# Designing an antibody Fv against an LpdD-like domain

This site asks a binder to handle opposite charges and exposed nonpolar surface at once. An arginine-rich helix lies near an acidic loop, a strand patch bearing valine and proline, and the C-terminal tail. The target is an LpdD-like chaperone-like domain-containing protein from a Thorarchaeota archaeon.

Target sequence: MKLEREYRSRKITLEARWIGDDFATTIYGGDAAHIGGVSIATVSESKHRGVPTVSVSTVSVPGHKEFVLSAPLAERICRRTHCTVTLMLGVHFDDATSGDIDAVSSLLEDLVSEMLSKMPTKNG

Starting Fv: VH: QVQLQQWGAGLLKPSETLSLTCAVYGGSKRRQIWSWIRQPPGKGLEWIGEINSKGLTFYNPSLKSRVTISVDTSKNQFSLKLSSVTAADTAVYYCARRLPGLGGFAFVNWGQGTLVTVSS VL: DVVMTQSPLSLPVTPGEPASISCRSSQSLDDKYGDTLLDWYLQKPGQSPQLLIYLASKRFSGVPDRFSGSGSGTDFTLKISRVEAEDVGVYYCMQGEHFPPTFGQGTKVEIK

All structures and binding effects here are computed, with no experimental measurement behind them. Numbering runs sequentially along each chain. Binder residues are labelled heavy-chain or light-chain; unlabelled residues belong to the target.

## The heavy-chain loops

The first variant modelled is heavy-chain Arg31→Lys + Arg98→Leu + Gly101→Ala, and it appears to impair binding. In the starting design, heavy-chain Arg31 lies against Trp18 and hydrogen-bonds to the Gly20 backbone, heavy-chain Arg98 hydrogen-bonds to His82, and heavy-chain Gly101 grazes Leu116 and Pro120. The variant cannot be placed reliably, so lost hydrogen bonding is only a possible cause.

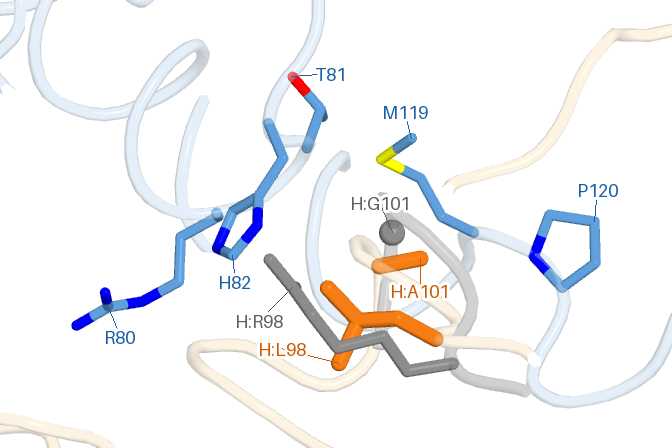
Heavy-chain Gly101→Ala and Arg98→Leu near Arg80, Thr81 and His82, with old side chains gray, new ones orange and target residues blue. Throughout, dashed lines are the polar contacts of just the one model drawn; the text counts only contacts that most of the models share.

## The helix and its neighbours

With light-chain Tyr33→Leu + Phe99→Asn in place, predicted binding is far weaker than for the starting design. The tyrosine rests on Arg76 and the phenylalanine on Val51 and Pro52. No dependable binding mode remains, perhaps because both patches lose a broad ring.

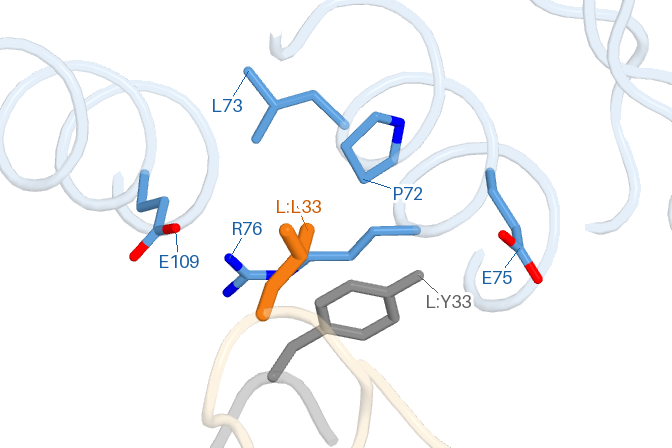
Light-chain Tyr33→Leu beside Pro72, Glu75 and Arg76.

Next, heavy-chain Leu99→Phe + light-chain Leu37→Tyr gives a predicted tighter binder than the starting design. Heavy-chain Leu99 only brushes Asn123, whereas phenylalanine packs against Pro120. Light-chain Leu37 has no lasting contact, whereas tyrosine reaches Arg80. The larger side chains plausibly close gaps, and light-chain Asp31 also gains a salt bridge to Arg79. Both replacements carry forward.

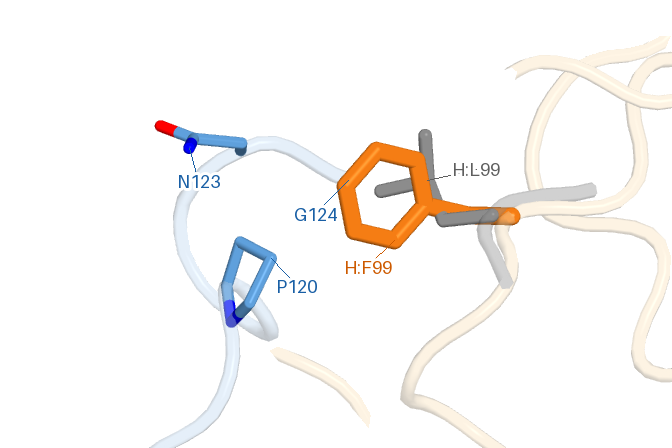
Heavy-chain Leu99→Phe with Pro120, Asn123 and Gly124.

By the model's reckoning, heavy-chain Ser53→Arg + light-chain Tyr33→Leu + light-chain Leu55→Asp binds far more weakly than the best design so far. Beforehand, light-chain Tyr33 covers Pro72, Glu75, Arg76 and Arg79, hydrogen-bonding to Glu75 and the Pro72 backbone. Heavy-chain Ser53 and light-chain Leu55 merely skim Asp21 and Arg80, respectively. The variant has no trustworthy placement, and suspicion falls on the lost ring.

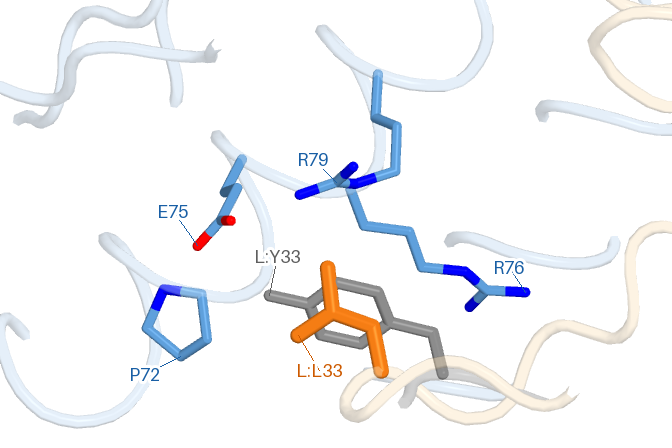
Light-chain Tyr33→Leu against Pro72, Glu75, Arg76 and Arg79.

The heavy-chain Phe99→Glu + heavy-chain Leu102→Pro + light-chain Tyr33→Phe variant is predicted to bind more avidly than the best design so far. Light-chain Phe33 covers the same helix residues as tyrosine without its hydrogen bonds, suggesting that the hydroxyl is dispensable. Heavy-chain position 99 shifts from Pro120 to Thr121, and heavy-chain position 102 from Thr121 to Met119, where proline may stiffen the loop. All three are kept, although heavy-chain Arg98 loses its bond to His82.

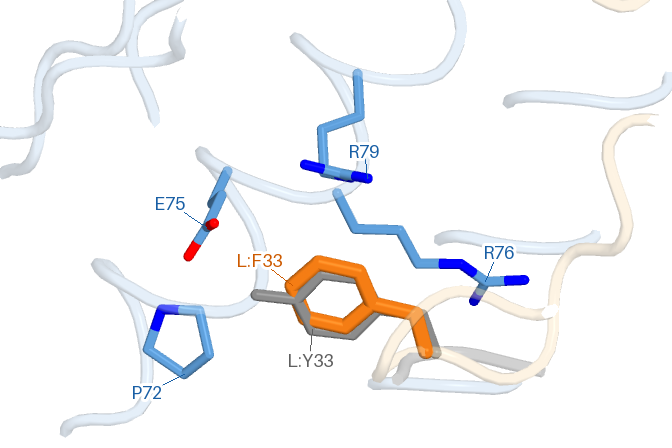
Light-chain Tyr33→Phe against Pro72, Glu75, Arg76 and Arg79.

## The acidic loop and the tail

Modelling heavy-chain Arg31→Trp + light-chain Phe99→Val suggests sharply impaired binding relative to the best design so far. Tryptophan keeps Trp18 and reaches Met119, but loses the packing and backbone hydrogen bond with Asp21. Valine still touches Val51 and Pro52, presumably with less surface. Heavy-chain Arg30 also ends up near the like-charged Lys122. Any of these may contribute.

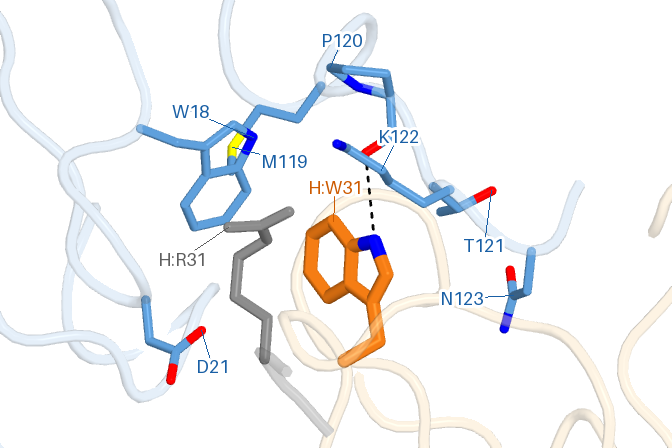
Heavy-chain Arg31→Trp among Trp18, Asp21, Met119 and Lys122.

With heavy-chain Arg30→Glu + Pro100→Lys + Gly103→Phe, computed binding is stronger than for the best design so far. The arginine makes only glancing contacts, while glutamate packs against Gly20 and forms a salt bridge with Lys122. Lysine trades proline's contact with Thr81 for His82 and Cys83, and phenylalanine reaches Thr121, where glycine offered nothing steady. Charge pairing and added packing probably outweigh a lost salt bridge between light-chain Asp35 and Arg76. All three carry forward.

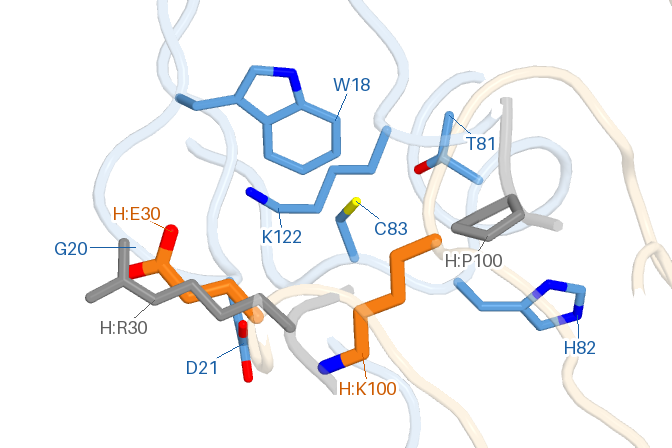
Heavy-chain Pro100→Lys and Arg30→Glu with Gly20, His82, Cys83 and Lys122.

The combination heavy-chain Glu30→His + light-chain Leu55→Ser + light-chain Phe60→Tyr is predicted to be a looser binder than the best design so far. Histidine gives up the Lys122 salt bridge and Gly20 packing. The light-chain contacts with Arg80 and Asn123 both become marginal, and heavy-chain Glu99 loses its packing against the tail, so the cost may be shared.

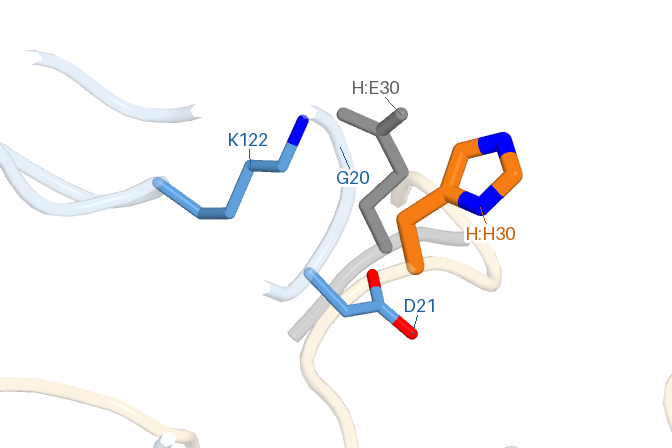
Heavy-chain Glu30→His near Gly20, Asp21 and Lys122.

In the model, heavy-chain Lys54→Ser + Phe105→Leu + Val108→Leu binds about as well as the best design so far, which stays in place. Serine drops the salt bridge to Asp22, and heavy-chain Leu108 loses valine's contact with Asn123, while heavy-chain Leu105 settles against His82 more closely than phenylalanine did. Either the losses are minor or the gains offset them.

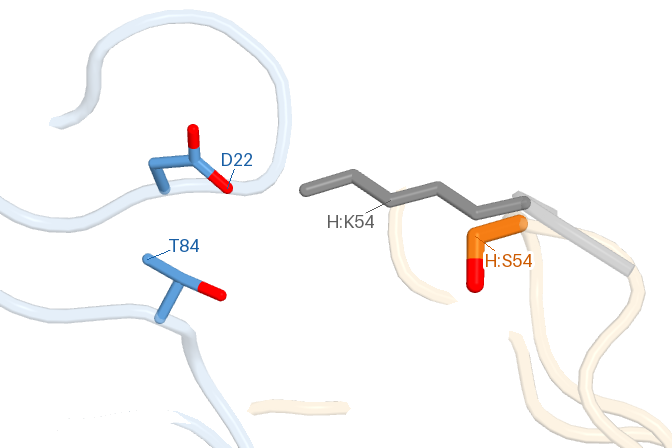
Heavy-chain Lys54→Ser near Asp22 and Thr84.

## Across the helix, tail and strands

The heavy-chain Pro102→Leu + light-chain Phe33→Leu variant is expected to bind far less avidly than the best design so far. The proline lies against Met119 and Thr121, with a backbone hydrogen bond to Arg80, and the phenylalanine spans the helix face. The variant finds no convincing fit. Earlier designs accommodate heavy-chain Leu102, which makes the missing ring the likelier cause.

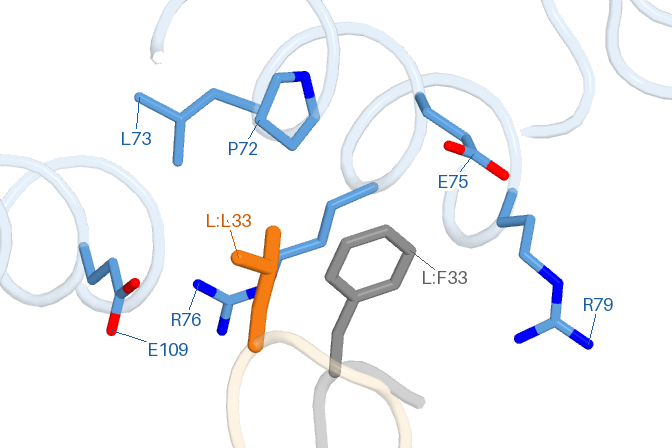
Light-chain Phe33→Leu beside Pro72, Glu75, Arg76 and Arg79.

When heavy-chain Ile33→Ser + Phe103→Leu is modelled, binding appears weaker than for the best design so far. Isoleucine packs against His82 and phenylalanine against Thr121, but neither smaller side chain holds a contact, probably for lack of reach. Heavy-chain Glu30 also sits near the like-charged Asp21.

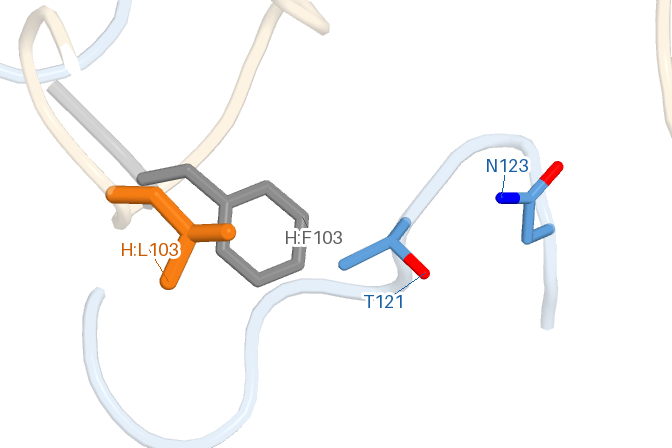
Heavy-chain Phe103→Leu near Thr121 and Asn123.

With heavy-chain Ser28→Asp + Phe58→Leu + Phe103→Met, predicted binding falls below that of the best design so far. Aspartate turns a hydrogen bond with Lys122 into a salt bridge. However, heavy-chain Phe58 spreads over Val43, Ser44, Glu45, Gly50, Val51 and Pro52, of which leucine keeps only Pro52, and methionine loses Thr121. The new charge pair apparently cannot repay the lost packing.

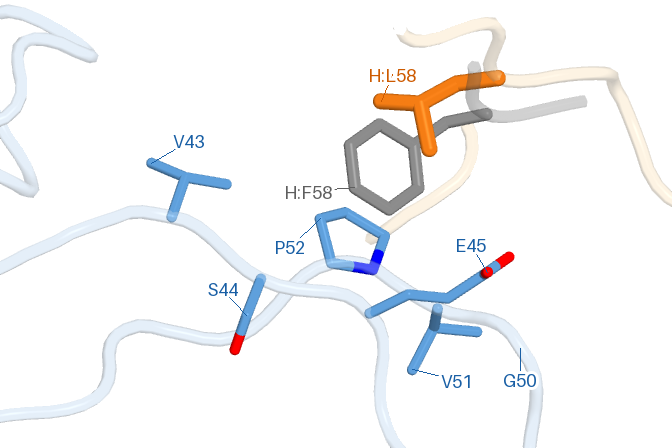
Heavy-chain Phe58→Leu over Val43, Ser44, Glu45, Gly50, Val51 and Pro52.

Evaluating heavy-chain Glu30→Arg + light-chain Phe33→Asn gives a far looser predicted binder than the best design so far. Arginine forfeits the Gly20 contact and cannot pair with Lys122. The small, polar asparagine retains only Arg76 of the helix face. Both losses probably count.

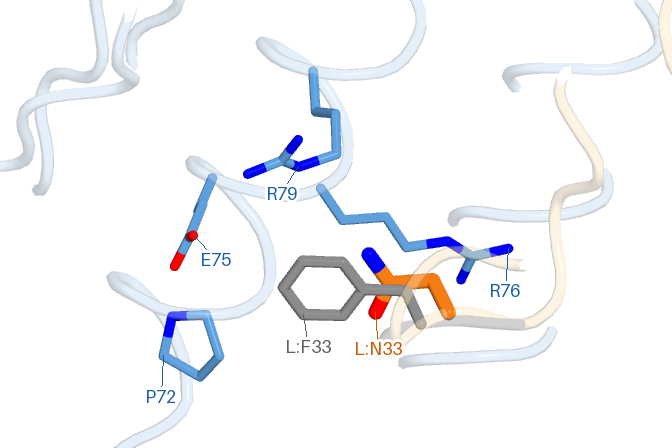
Light-chain Phe33→Asn against Pro72, Glu75, Arg76 and Arg79.

By the model's estimate, heavy-chain Lys54→Thr + light-chain Phe60→Ser is about as good a binder as the best design so far, and is not adopted. The Asp22 salt bridge and the ring's contact with Asn123 both disappear with nothing new in return, suggesting that neither contributes much.

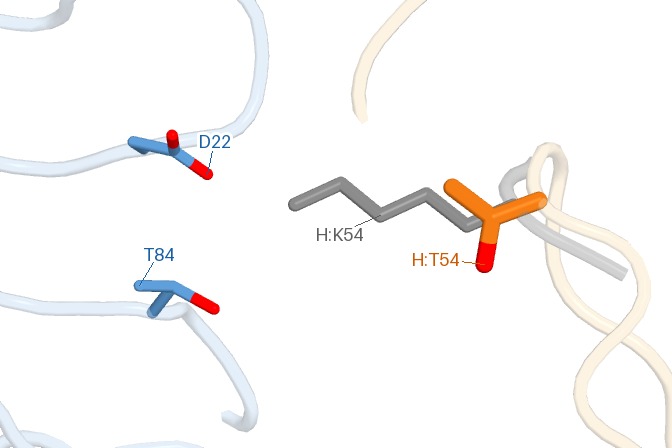
Heavy-chain Lys54→Thr near Asp22 and Thr84.

The light-chain Phe33→Met + Leu55→Gln + Ser61→Glu variant is predicted to bind far less avidly than the best design so far. The original side chains respectively cover the helix face, rest on Arg80 and graze Gly124. The new complex is too uncertain to read contacts from, but flexible methionine may be a poor substitute for a flat ring.

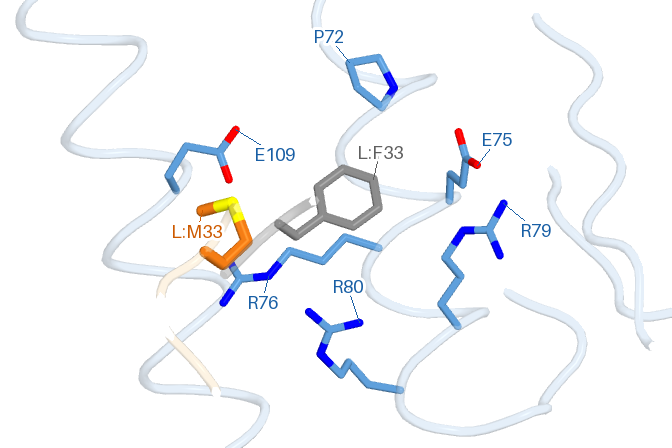
Light-chain Phe33→Met beside Pro72, Glu75, Arg76, Arg79 and Arg80.

## The whole interface

The best design overall carries heavy-chain Arg30→Glu + Leu99→Glu + Pro100→Lys + Leu102→Pro + Gly103→Phe and light-chain Tyr33→Phe + Leu37→Tyr. It is predicted to bind far better than the starting design, with a confidently modelled interface.

Final Fv: VH: QVQLQQWGAGLLKPSETLSLTCAVYGGSKERQIWSWIRQPPGKGLEWIGEINSKGLTFYNPSLKSRVTISVDTSKNQFSLKLSSVTAADTAVYYCARREKGPFGFAFVNWGQGTLVTVSS VL: DVVMTQSPLSLPVTPGEPASISCRSSQSLDDKFGDTYLDWYLQKPGQSPQLLIYLASKRFSGVPDRFSGSGSGTDFTLKISRVEAEDVGVYYCMQGEHFPPTFGQGTKVEIK

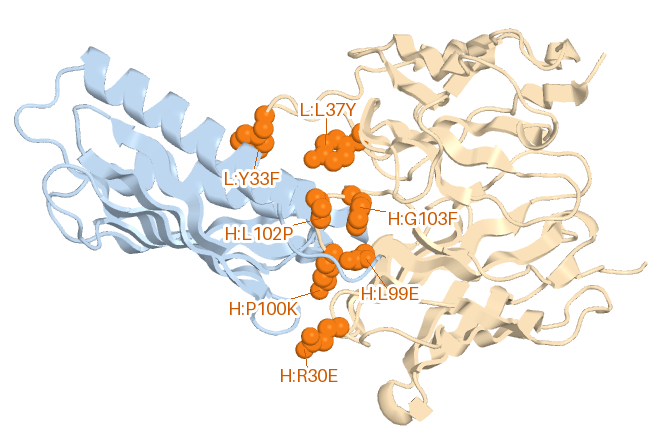
The final complex, with the target pale blue, the binder pale orange and side chains that differ from the start as orange spheres.

## What the target wants

The predictions most consistently favor an aromatic ring at light-chain position 33, lying across Pro72, Glu75, Arg76 and Arg79. Tyrosine and phenylalanine both serve, whereas every variant with leucine, methionine or asparagine there fares far worse. They also favor rings at heavy-chain position 58 and light-chain position 99 over Val51 and Pro52, and at heavy-chain position 103 against Thr121.

Along the tail, the predictions favor glutamate at heavy-chain position 30, paired with Lys122, and a heavy-chain Glu99, Lys100 and Pro102 loop that touches the tail, His82 and Cys83. Heavy-chain Arg31 is worth keeping against Trp18, while heavy-chain Lys54 and light-chain Phe60 look replaceable.

The main things to avoid are trading those central rings for non-aromatic side chains and removing the acid at heavy-chain position 30. Because every variant combines replacements, each preference remains an inference.